Substitutions in a minibinder against an Enterobacterales adhesin regulator

The target is an adhesin biosynthesis transcription regulatory family protein from Enterobacterales, or one domain of it: MPEEKFWLLAEISPIRSEKVLYALRDYLVLGYERKEVCARYDVSSSYFSIALGRISHVNRVVYSLAPYYADPGNDFFDRPY

The starting design is an 86-residue minibinder: SKEEQEALDDELAVLVKEFYDLIPNHIVKEAKNLDGPGVKKFARKLKVYAKLSDELIDAGEEGKSAKELVKLAKKLIKIVKKTIAQ

Structure prediction before any mutation:
Amino acid sequence: MPEEKFWLLAEISPIRSEKVLYALRDYLVLGYERKEVCARYDVSSSYFSIALGRISHVNRVVYSLAPYYADPGNDFFDRPY
Amino acid sequence: SKEEQEALDDELAVLVKEFYDLIPNHIVKEAKNLDGPGVKKFARKLKVYAKLSDELIDAGEEGKSAKELVKLAKKLIKIVKKTIAQ
Repeated sequence: MPEEKFWLLAEISPIRSEKVLYALRDYLVLGYERKEVCARYDVSSSYFSIALGRISHVNRVVYSLAPYYADPGNDFFDRPY
Repeated sequence: SKEEQEALDDELAVLVKEFYDLIPNHIVKEAKNLDGPGVKKFARKLKVYAKLSDELIDAGEEGKSAKELVKLAKKLIKIVKKTIAQ
């Protein structure tokens, strides 16, 4: 996935561990292998699976919201702040 | 032990996916049929899902074993399914 997409998903997840965020970014953005990124950042395979599951969940929620943003000018609320 | 560890990690990935798949499906389905009296109950369900998701992330971050995390994920899936049915 594009770099900016990953960091938008990470921002709204949120995942607090920097090490697992770096592992997820290298995996999802750069395409390194799972075993390599977990070893590189000293992240357990189990914790990586949970964090990847959370990012995947956020991505699915965003995908489900996409039809509600079909009009490019309609990215704000209809109501005052 | 290495093979056992890999099998537990594979099982955990499946359980984490199941846990997270239940929540958006329920939100869309229930919200489309939500009436005024149901709003408070629905909001309480959303708070439960958020708490369970945080519990799973926190357990992983704390470094719990794959075996402990599989047990936790199974427990949380049961609670999500029970909450959906309420």

The site is mostly helical. Binder helix 1 lays Asp9, Leu12, Val16 and Tyr20 along the target from Ser45 to His57, and the following loop reaches target Arg60. Binder helix 3 meets target Tyr47, Ile50 and Arg54, and helix 4 also touches Ile50. All structures and binding outcomes here are computed, not measured. Each mutant is made from the running best and compared with it.

State whether Y20R is favourable or unfavourable for binding.

Prediction: Strongly unfavourable. Binder Tyr20 lies against target Gly53, Arg54 and His57, and with arginine no reliable complex emerges. The ring probably covers the flat patch at the glycine, whereas arginine brings positive charge beside target Arg54.

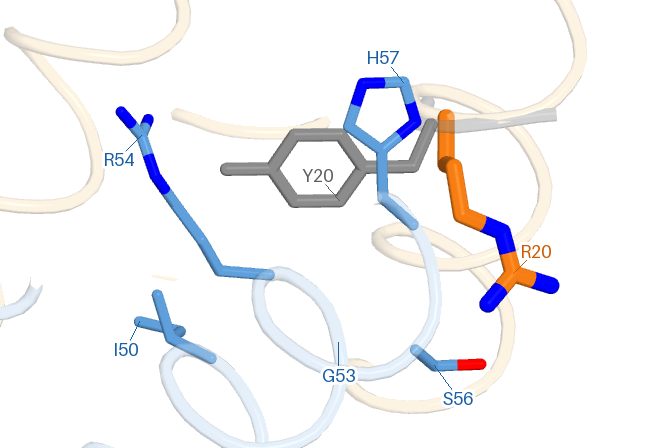
Y20R laid onto the earlier pose, with the old side chain gray, the new one orange, and target Ile50, Gly53, Arg54, Ser56 and His57 blue. Dashes in these pictures mark polar contacts in a single prediction; a bond that most other predictions lack is treated as absent in the text.

How does I57L rate as a modification to the binder?

Prediction: Beneficial, most likely. In helix 3, binder Ile57 rests on target Ile50 and Arg54, while leucine reaches the target loop at Pro14 and Ile15. Binder Ser53 gains a backbone hydrogen bond to target Arg54. Branching farther from the backbone may suit this hydrophobic loop. The mutant becomes the running best.

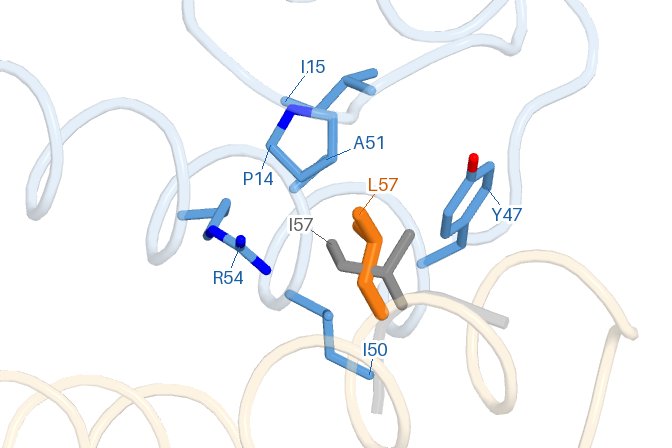
I57L with target Pro14, Ile15, Ile50 and Arg54.

Would ordering K75R give me a better binder than I have now?

Prediction: No, an equivalent binder is expected. Neither lysine nor arginine makes a lasting target contact from this helix 4 position, and the charge is conserved. The binder keeps Lys75.

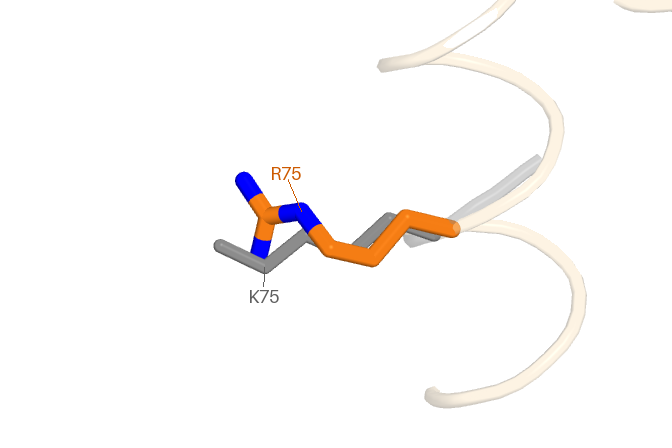
K75R, with no target residue near enough to draw.

Is binding gained or reduced with D54H?

Prediction: Reduced. Binder Asp54, in helix 3, forms a salt bridge with target Arg54, while histidine only grazes target Pro14. Binder Ser53 loses its backbone hydrogen bond, although binder Tyr20 gains one to target His57. The missing charge pair is the likely cost.

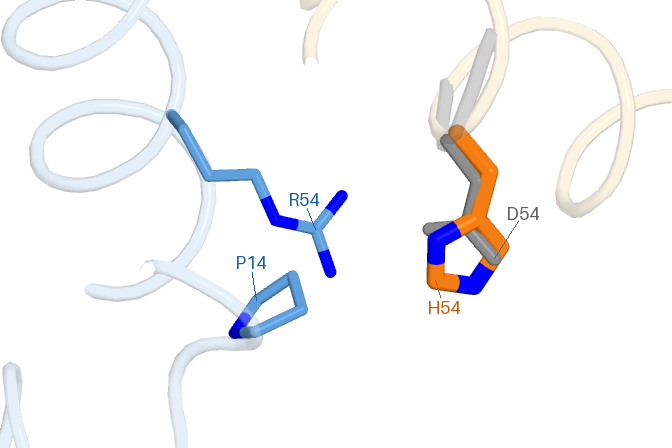
D54H with target Pro14 and Arg54.

If the E61K mutant were made, would it lose grip on the target?

Prediction: Yes, its modelled grip loosens. Both side chains lean on target Tyr47 from helix 3, and the backbone hydrogen bonds change as with D54H. The charge reversal may be unwelcome at a site bearing target Arg16 and Arg54.

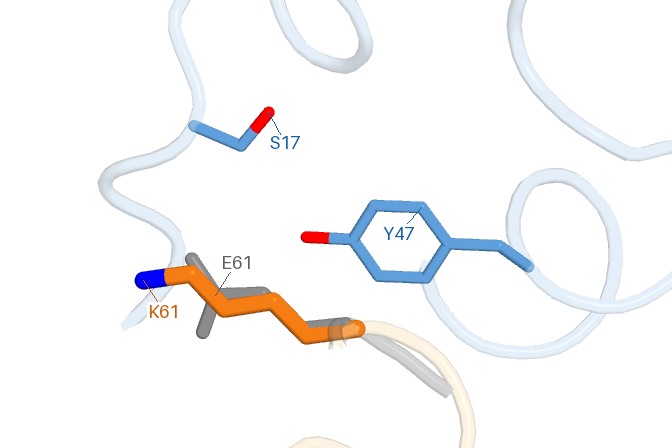
E61K with target Ser17 and Tyr47.

What is the consequence of L56Y for target engagement?

Prediction: Probably much weaker engagement. Binder Leu56, in helix 3, sits against target Ile50, and the tyrosine mutant cannot be placed on the target with confidence. The larger, polar-tipped ring plausibly crowds a close hydrophobic fit.

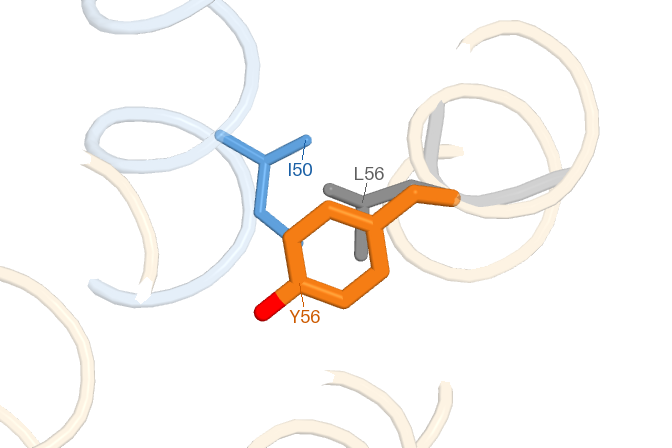
L56Y with target Ile50.

Is D9L favourable or unfavourable for binding?

Prediction: Unfavourable. Binder Asp9 hydrogen-bonds to target Ser46, while leucine simply rests against target Ser45 and Ser46. These hydroxyls probably prefer a polar partner. Binder Ser53 also loses its backbone bond, and new contacts from binder Tyr20 and Asp21 to target His57 and Arg60, respectively, do not compensate.

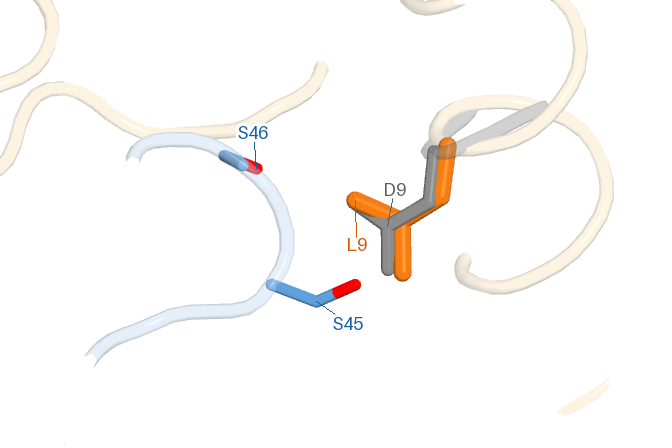
D9L with target Ser45 and Ser46.

Rate I27T for its effect on binding.

Prediction: Highly beneficial, most likely. Neither side chain at this helix 2 position holds a target contact. Nearby, target Arg60 gains a backbone hydrogen bond with binder Tyr20 and loses its bond to binder Asn25, while binder Pro24 leaves target His57. Threonine may resettle the preceding loop, but the contacts do not explain so large a gain. The running best is now I27T+I57L.

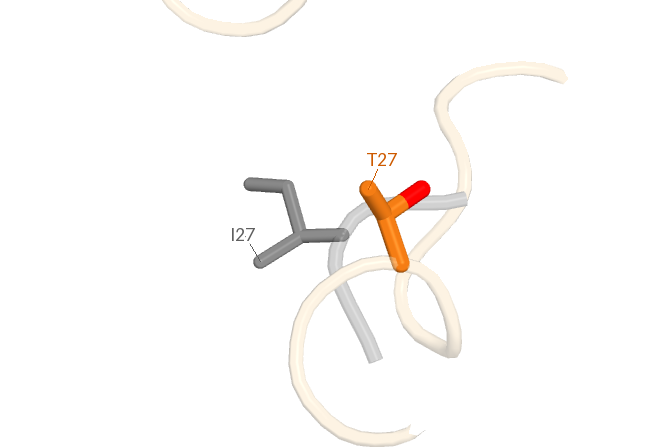
I27T, with no target residue within drawing range.

Would ordering L57I improve on the binder I have now?

Prediction: No, a worse binder is expected. The restored isoleucine leaves target Pro14 and Ile15 for Ile50, Ala51 and Arg54. Binder Ile23 picks up target His57, but binder Ser53 loses its backbone bond. The reversal supports the idea that reaching the target loop matters.

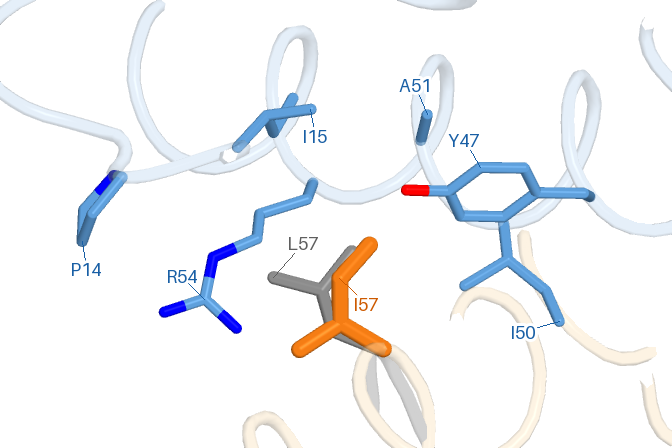
L57I with target Pro14, Ile15, Ile50, Ala51 and Arg54.

With Thr27 in the binder, is binding gained or reduced by L56Y?

Prediction: Greatly reduced. Here tyrosine does contact target Ile50, as leucine does, and binder Pro24 regains target His57. These contacts do not account for the drop, though a poor fit of the ring remains plausible.

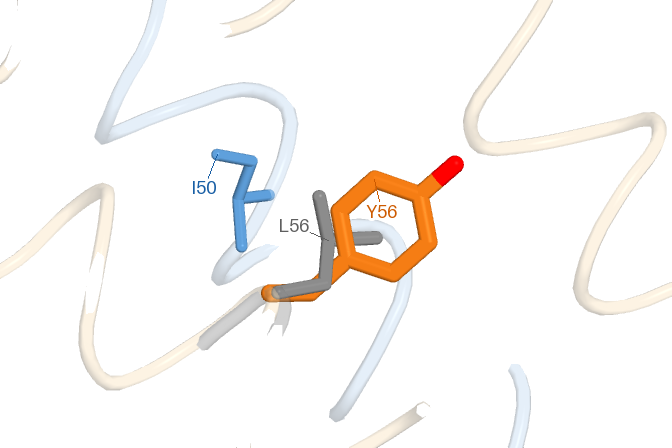
L56Y in the Thr27 binder, with target Ile50.

Would the binder lose grip on the target with L57K?

Prediction: Yes, its modelled grip loosens sharply. Lysine gives up target Pro14 and Ile15, lies against target Arg54 and comes close to target Arg16, suggesting charge repulsion. Binder Leu12 also loses target Ile50. Binder Ser53 trades its backbone bond for another hydrogen bond to target Arg54, and binder Glu61 gains one to target Tyr47, without offsetting the loss.

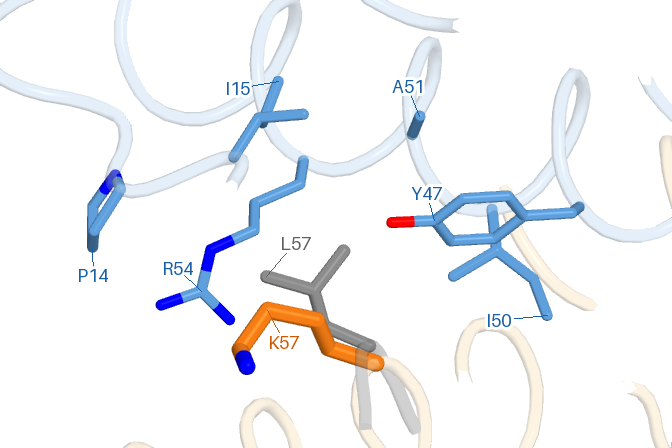
L57K with target Pro14, Ile15, Tyr47, Ile50 and Arg54.

Predict the consequence of D54P for target engagement.

Prediction: Probably far weaker engagement. The salt bridge to target Arg54 disappears, proline finds no stable partner, and the binder shifts. Binder Tyr20 and Ser53 lose their backbone bonds, and binder Asp9 leaves target Ser45. Proline may also distort helix 3, which would explain a larger penalty than with histidine.

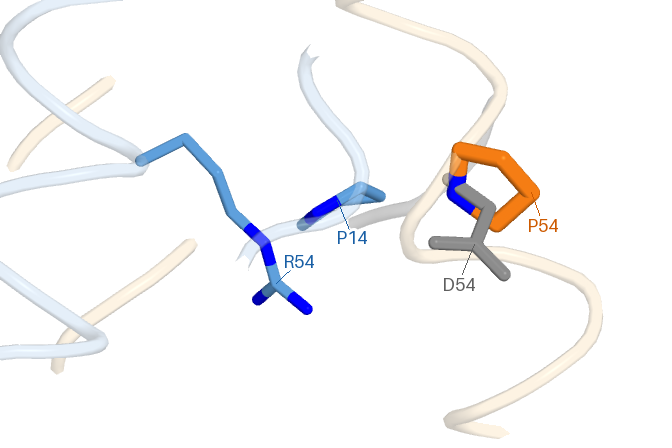
D54P with target Pro14 and Arg54.

State whether L12V is favourable or unfavourable for binding.

Prediction: Favourable. Binder Leu12, in helix 1, touches target Ser46 and Ile50, while valine touches only Ser46. A lost contact does not itself explain a gain, but the shorter side chain may ease crowding around target Ile50. The running best becomes L12V+I27T+I57L.

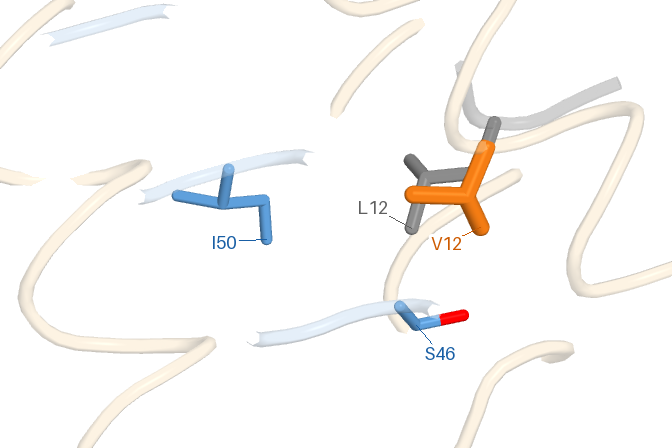
L12V with target Ser46 and Ile50.

How does L56S rate as a modification to the binder?

Prediction: Very harmful, most likely. Binder Leu56 covers target Ile50, and serine yields no dependable bound structure. Serine is probably too small and polar, and tyrosine too bulky, pointing to a medium-sized hydrophobic side chain here.

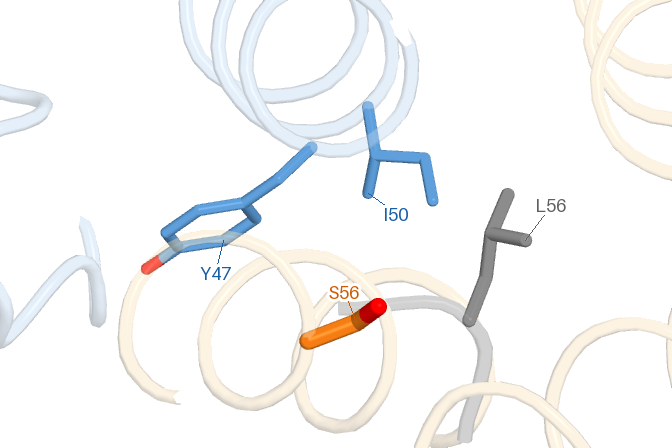
L56S laid onto the earlier pose, with target Tyr47 and Ile50.

Would ordering L69V give me a better binder?

Prediction: No, an equivalent binder is expected. Valine preserves the contact from helix 4 to target Ile50, so a smaller hydrophobic residue seems sufficient, even though binder Asp9 loses its hydrogen bond to target Ser46. The running best keeps Leu69.

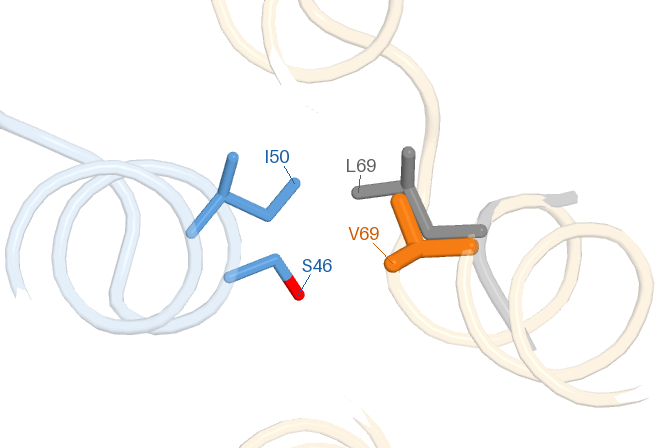
L69V with target Ser46 and Ile50.

Is binding gained or reduced with S53Q?

Prediction: Neither; it looks unchanged. Serine and glutamine in helix 3 both make the backbone hydrogen bond to target Arg54, which presumably depends little on the side chain. The binder keeps Ser53.

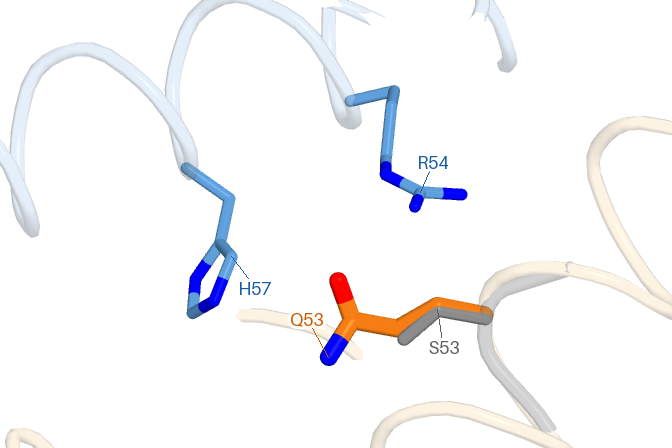
S53Q with target Arg54 and His57.

If the L69P mutant were made, would it lose grip on the target?

Prediction: Yes, its grip is expected to loosen. Proline loses the contact with target Ile50 that leucine and valine both maintain, and it may also disturb binder helix 4.

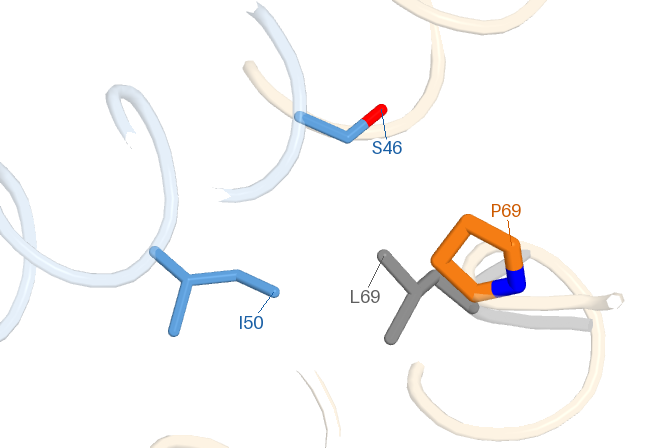
L69P with target Ser46 and Ile50.

The best design overall is L12V+I27T+I57L, which has a confidently modelled interface and is predicted to bind far better than the start: SKEEQEALDDEVAVLVKEFYDLIPNHTVKEAKNLDGPGVKKFARKLKVYAKLSDELLDAGEEGKSAKELVKLAKKLIKIVKKTIAQ

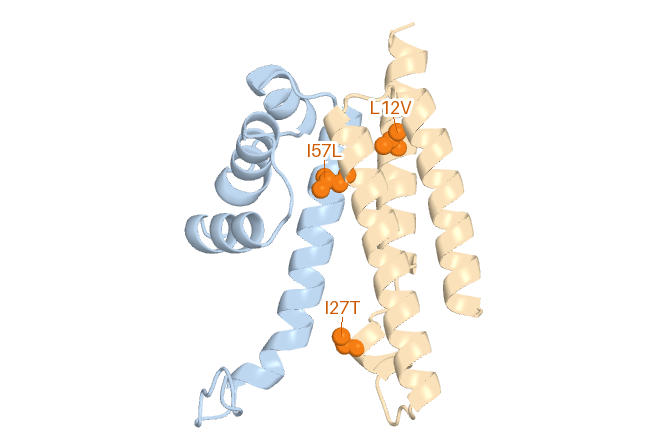
The final complex, with the target pale blue, the binder pale orange, and the side chains changed by L12V+I27T+I57L as orange spheres.

The predictions favour a binder that surrounds target Ile50 with well-sized aliphatic side chains: valine at 16, leucine at 56, and leucine or valine at 69. They prefer valine to leucine at binder position 12, leucine at 57 to reach target Pro14 and Ile15, and tyrosine at 20 over target Gly53, Arg54 and His57. Threonine is strongly preferred to isoleucine at binder position 27, apparently through an indirect effect.

Around this centre, the predictions favour acidic side chains: binder Asp54 paired with target Arg54, binder Asp9 bonded to target Ser46, and binder Glu61 against target Tyr47 and the backbone of target Ser17. In the final model, the binder loop adds hydrogen bonds from the Ile23 backbone to target Arg60 and from Asn25 to target Ser64. The binder substitutions predicted to be worth avoiding are positive charge at 20, 57 or 61, loss of aspartate at 9 or 54, a bulky ring or small polar residue at 56, and proline at the helical positions 54 and 69.